Designing a nanobody against a YlbF family regulator

The target is a YlbF family regulator from a Clostridiales bacterium: MEIMQAAEQLGRAIKESELYRRFESAKSAYENDQTLMGYLGEYQADKKTLERAGQMEEVDTHLVDTLNERIDELYKLVTENPVYIEYVGAQEAVNRLMEEVNIKITHTITGRMPCSHGCADCASCHHEHE

The starting nanobody, numbered sequentially like the target, is: QVQLQESGGGLVQAGGSLRVSCAASGRTDVVLTSAWFRQAPGKEREFLAAMNVLGRTKYGDSVRGRFTISRDYAKNSVDLQLDGLRPEDTAVYYCAADPGLVLNGFESEYDYWGQGTQVTVSS

All structures and effects here are computational predictions, judged at the binding interface rather than measured.

1. Would the binder bind better or worse after L32R+V53I, given that its L32 in CDR1 has no steady contact and its V53 in CDR2 rests on target Q44? Better, by prediction, so this variant becomes the baseline. R32 brushes target Y30, M37 and L40, while I53 takes over contact with L40 from binder V31. Longer side chains probably reach this greasy patch more easily, though either change could be responsible.

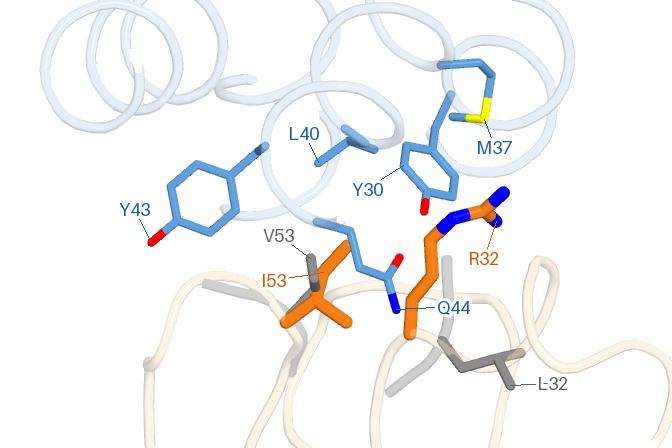
V53I and L32R near target Y30, M37, L40 and Q44, with old side chains gray, new ones orange and target residues blue. Throughout, dashed lines are the polar contacts of just the one model drawn; the text counts only contacts that most of the models share.

2. Binder L54 in CDR2 sits against target Y43, Y75, V78 and Y84, while L103 in CDR3 grazes N95. Is the L54T+L103I variant predicted to bind more strongly? No, it appears to bind far more weakly and is dropped. The model cannot place it reliably, so its contacts are unknown. A small, polar threonine may fill the tyrosine-lined pocket poorly.

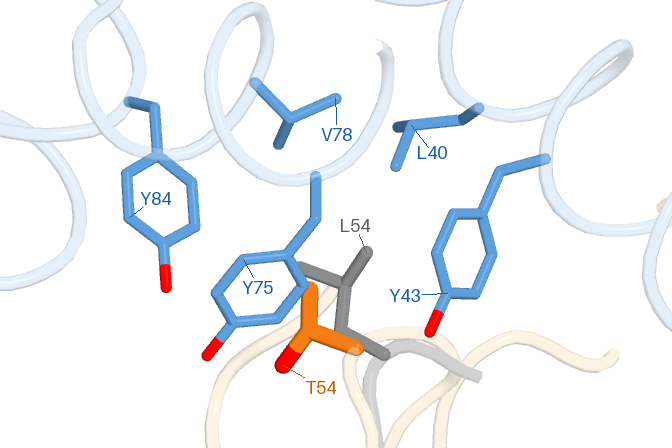
L54T, laid onto the baseline pose, among target Y43, Y75, V78 and Y84.

3. In CDR3, L101 nestles against target Y30, L40 and Y84, and V102 against Y87 and Q91. Would L101Q+V102I bind any differently from the baseline? Yes, more weakly in the prediction, so the baseline stays. Q101 keeps the same neighbours and I102 adds target V88. Burying a polar amide among hydrophobic groups is a plausible cost, although the isoleucine could also crowd its site.

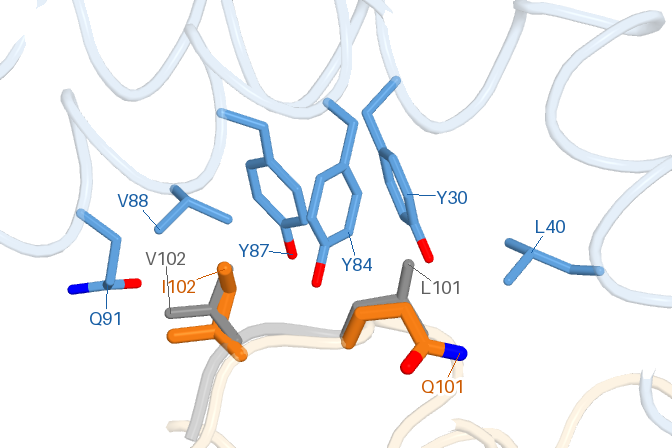
L101Q and V102I beside target Y30, L40, Y84, Y87, V88 and Q91.

4. Binder V31 now only skims target Q44, and K58 in CDR2 has no consistent partner. Could you say whether V31H+K58H is favourable for binding? It is predicted to be neutral and is not kept. H31 still skims Q44 and H58 finds no partner, so both positions seem peripheral in this pose.

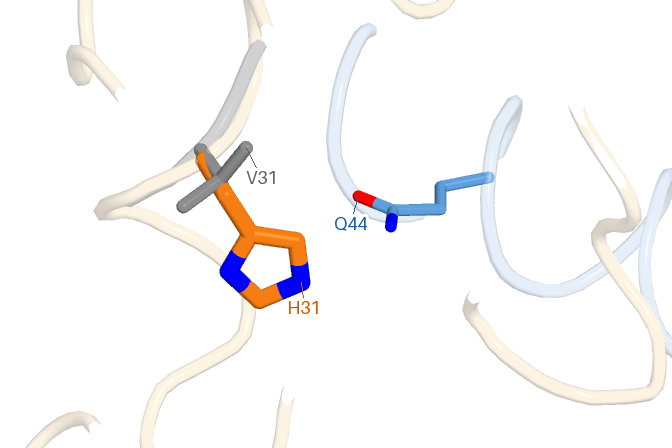
V31H next to target Q44.

5. G100 in CDR3 lightly touches target Y30 and Y87, beside L101 in its Y30, L40 and Y84 pocket. What happens to binding in the G100T+L101M variant? It is predicted to fall sharply, and the variant is discarded. M101 keeps leucine's partners and T100 also brushes target K27 and E31, but two hydrogen bonds vanish: binder R56 to target Y75, and the binder's P99 backbone to Y30. Replacing glycine may distort the loop, or methionine may fit less snugly.

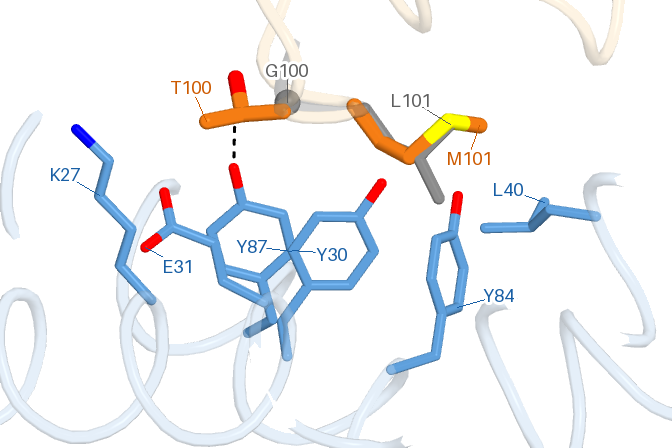
L101M and G100T near target K27, Y30, E31, L40, Y84 and Y87.

6. Binder L54 occupies the pocket around target Y43 and Y75, and the backbone of P99 in CDR3 hydrogen-bonds to Y30. What does L54E+P99F do to affinity? It lowers predicted affinity greatly, so neither change is kept. No dependable pose emerges. Burying glutamate would mean stripping water from a charge, a likely penalty, though the phenylalanine may contribute too.

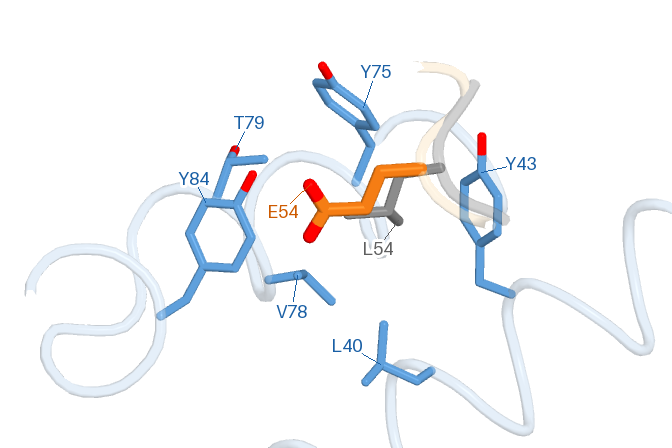
L54E, laid onto the baseline pose, among target Y43, Y75, V78 and Y84.

7. In the baseline's CDR3, D98 makes no lasting contact and L103 just reaches target N95. Would binding be better or worse after D98S+L103P? Better, the model predicts, and this becomes the baseline. Neither new residue steadily touches the target. Instead, binder R56 trades its hydrogen bond to Y75 for a salt bridge with E92, V102 shifts from Y87 to V88, and F106 gains N95. The effect looks indirect: proline may stiffen the loop, or removing a charge may let it settle differently.

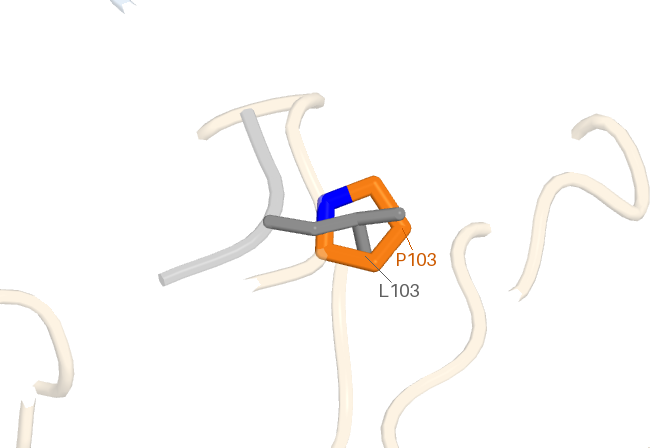
L103P, with no target residue close enough to be drawn.

8. Binder L54 now contacts target Y43, Y75 and Y84, while P99 retains its backbone bond to Y30. Is L54F+P99R predicted to bind more strongly? No, it appears comparable, and the baseline stands. F54 meets target L40, Y43, Y75 and V78, and binder R32 replaces I53 against L40. The pocket seems to accept an aromatic ring. R99 preserves the bond to Y30, which, being made by the backbone, need not require proline.

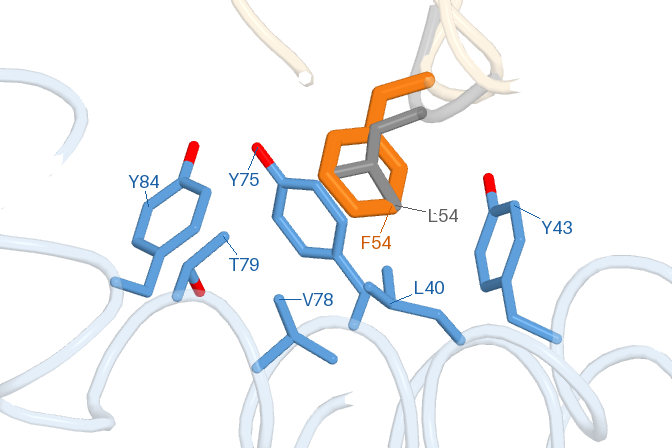
L54F among target L40, Y43, Y75 and V78.

9. Binder V31 grazes target Q44, L54 lies against Y43, Y75 and Y84, and E109 in CDR3 brushes F23 and Q91. Would V31I+L54F+E109F bind any differently from the baseline? No, predicted binding is essentially the same, so the variant is set aside. F54 contacts target Y43, Y75 and V78, and F109 meets F23 and V94. The I31 backbone and R32 both hydrogen-bond to Q44, and R32 takes L40 from I53. These contacts do not explain the lack of gain.

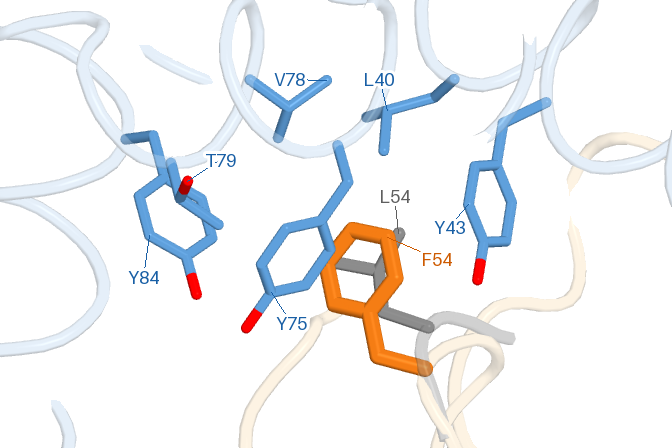
L54F beside target Y43, Y75, V78 and Y84.

10. D29 in CDR1 skims target Q44, while in CDR3, L101 fills the Y30, L40 and Y84 pocket and F106 lies on N95 and M98. Is D29P+L101T+F106V favourable for binding? No, it is predicted to be highly unfavourable and is dropped. The model finds no trustworthy placement. Shrinking two hydrophobic anchors together probably removes too much packing, and proline could also bend CDR1.

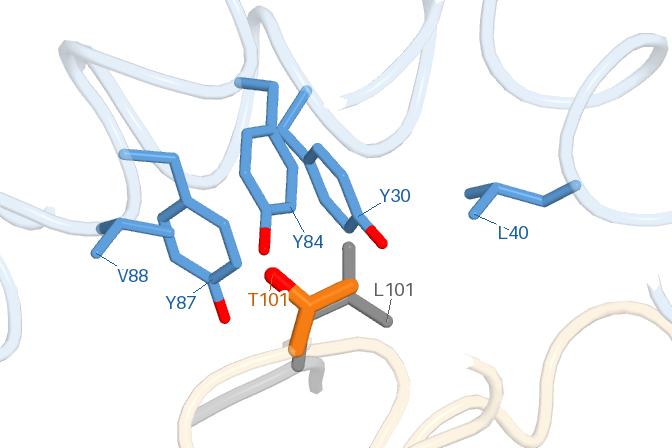
L101T near target Y30, L40 and Y84.

11. Binder I53 rests on target L40 and Q44, and G100 lightly touches Y30 and Y87. What happens to binding with I53V+G100F? It is expected to drop steeply, so the baseline holds. V53 keeps only Q44, while F100 presses on target F23 and K27. Binder L54 gains L40, Y73 gains Q44, and the V102 backbone bonds to Q91, so added contacts can accompany a poorer result. Both variants replacing G100 fare badly, hinting that the loop needs glycine, though neither isolates it.

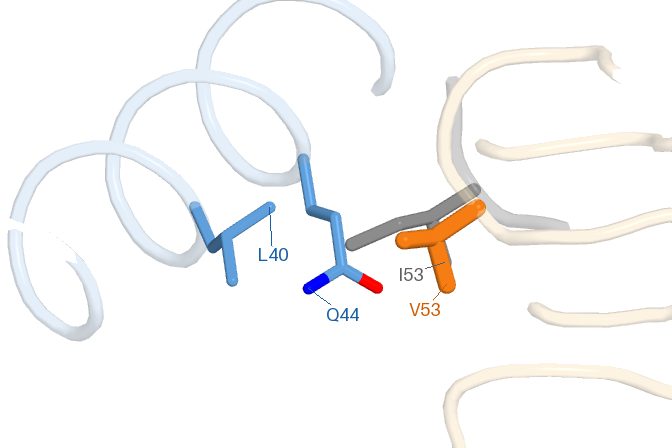
I53V beside target L40 and Q44.

12. Binder D29 grazes target Q44, V102 sits on V88 and Q91, and E109 brushes F23 and Q91. What does D29R+V102M+E109Q do to affinity? It lowers it in the model, and the changes are left behind. R29 and M102 keep the same partners, while Q109 brushes only Q91. The contacts explain little, though this is the second weaker variant with a larger residue at 102.

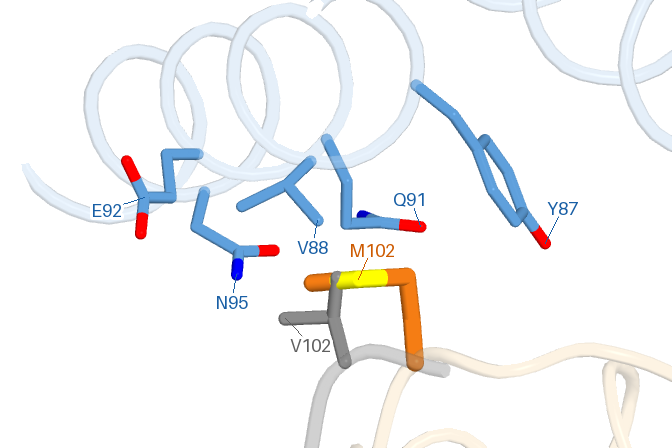
V102M near target Y87, V88 and Q91.

13. Binder R32 now hydrogen-bonds to target Y30, and I53 leans on L40 and Q44. Would binding be better or worse after R32Y+I53L? Worse, apparently, in the prediction, so both baseline residues stay. Y32 lies against L40 without bonding to Y30, and L53 adds target Y43. The extra packing may not repay the lost hydrogen bond, or leucine's branching may fit less well.

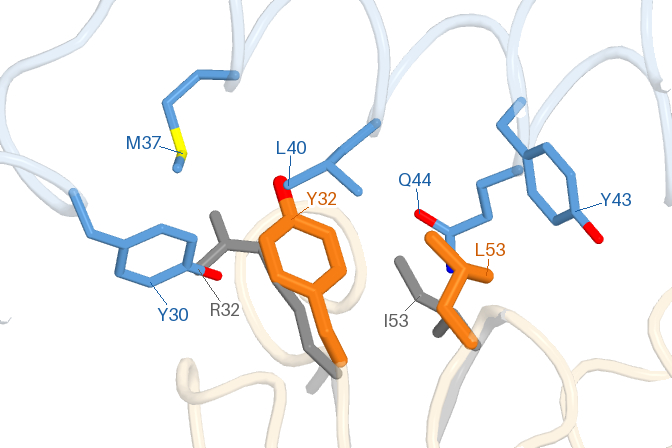
I53L and R32Y near target Y30, L40, Y43 and Q44.

14. Binder L54 contacts target Y43, Y75 and Y84, N104 in CDR3 grazes N95, and E109 brushes F23 and Q91. Is L54F+N104T+E109F predicted to bind more strongly? Yes, and it becomes the baseline. F54 meets target Y43, Y75 and V78, F109 spreads over F23, Q91 and M98, and T104 still only grazes N95. The D29 backbone and R32 bond to Q44, and R32 takes L40 from I53. Variant 9 has both phenylalanines without a gain, so the difference lies in adding N104T or omitting V31I, either of which might help the rings seat.

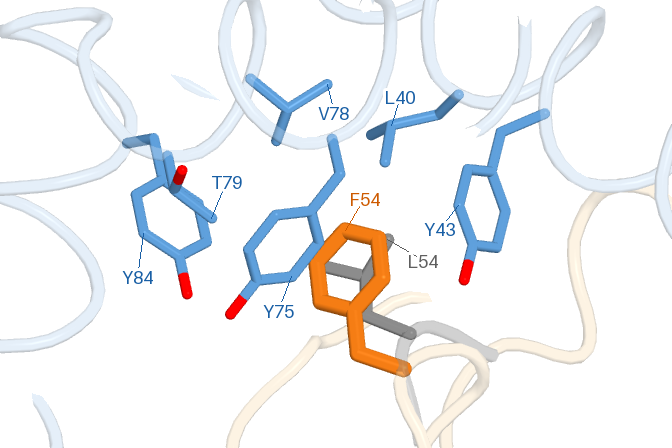
L54F with target L40, Y43, Y75, V78, T79 and Y84.

15. Binder I53 now lies on target Y43 and Q44, and F106 on N95, M98 and E99. Would I53W+F106Y bind any differently from the baseline? Yes, far more weakly by prediction, and it is discarded. W53 keeps the same partners, while Y106 retains M98, loses N95 and hydrogen-bonds to the side chain and backbone of E99. Yet binder R32 loses its bonds to Y30 and Q44, and D29 its bond to Q44. The bulky tryptophan may push CDR1 aside, though tyrosine could also shift the pose.

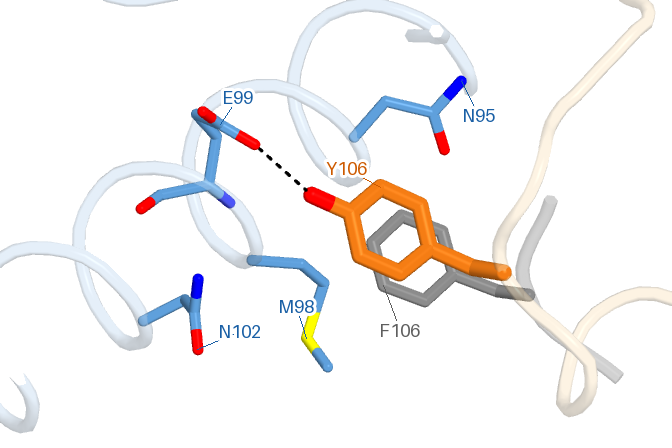
F106Y beside target N95, M98, E99 and N102.

The best design is variant 14, which carries L32R+V53I+L54F+D98S+L103P+N104T+E109F and has a confidently modelled interface, with predicted binding far better than at the start: QVQLQESGGGLVQAGGSLRVSCAASGRTDVVRTSAWFRQAPGKEREFLAAMNIFGRTKYGDSVRGRFTISRDYAKNSVDLQLDGLRPEDTAVYYCAASPGLVPTGFESFYDYWGQGTQVTVSS

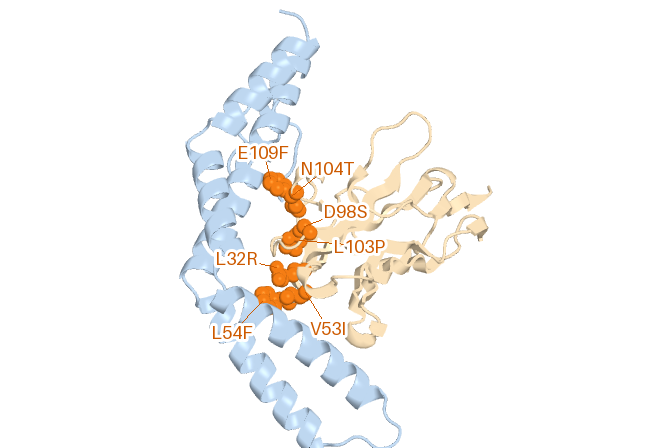
The final complex, with the target pale blue, the binder pale orange and side chains that differ from the start as orange spheres.

The predictions favor hydrophobic anchors fitted to this target's helices, although every variant combines changes, so individual preferences are inferred. Binder position 54 suits leucine or phenylalanine against target Y43 and Y75, and 101 suits leucine against Y30, L40 and Y84. Compact V102 lies on target V88 and Q91, while F106 and F109 cover the surface around M98 and F23.

Around these anchors, the models favor isoleucine at 53 and arginine at 32, which can both pack on target L40 and hydrogen-bond to Y30 and Q44. They also favor a CDR3 with S98, G100, P103 and T104, probably for its shape. In the final model, binder K58 pairs with target E99, and framework Y73 and A74 hold E51. Binder D72 lies near that same negative charge, a possible repulsion left untested.

The predictions argue against polar or charged residues at 54 and 101, a side chain at 100, extra bulk at 53 or 102, and replacing F106. They give no reason to pursue new contacts at the expense of the hydrogen bonds to target Y30 and Q44.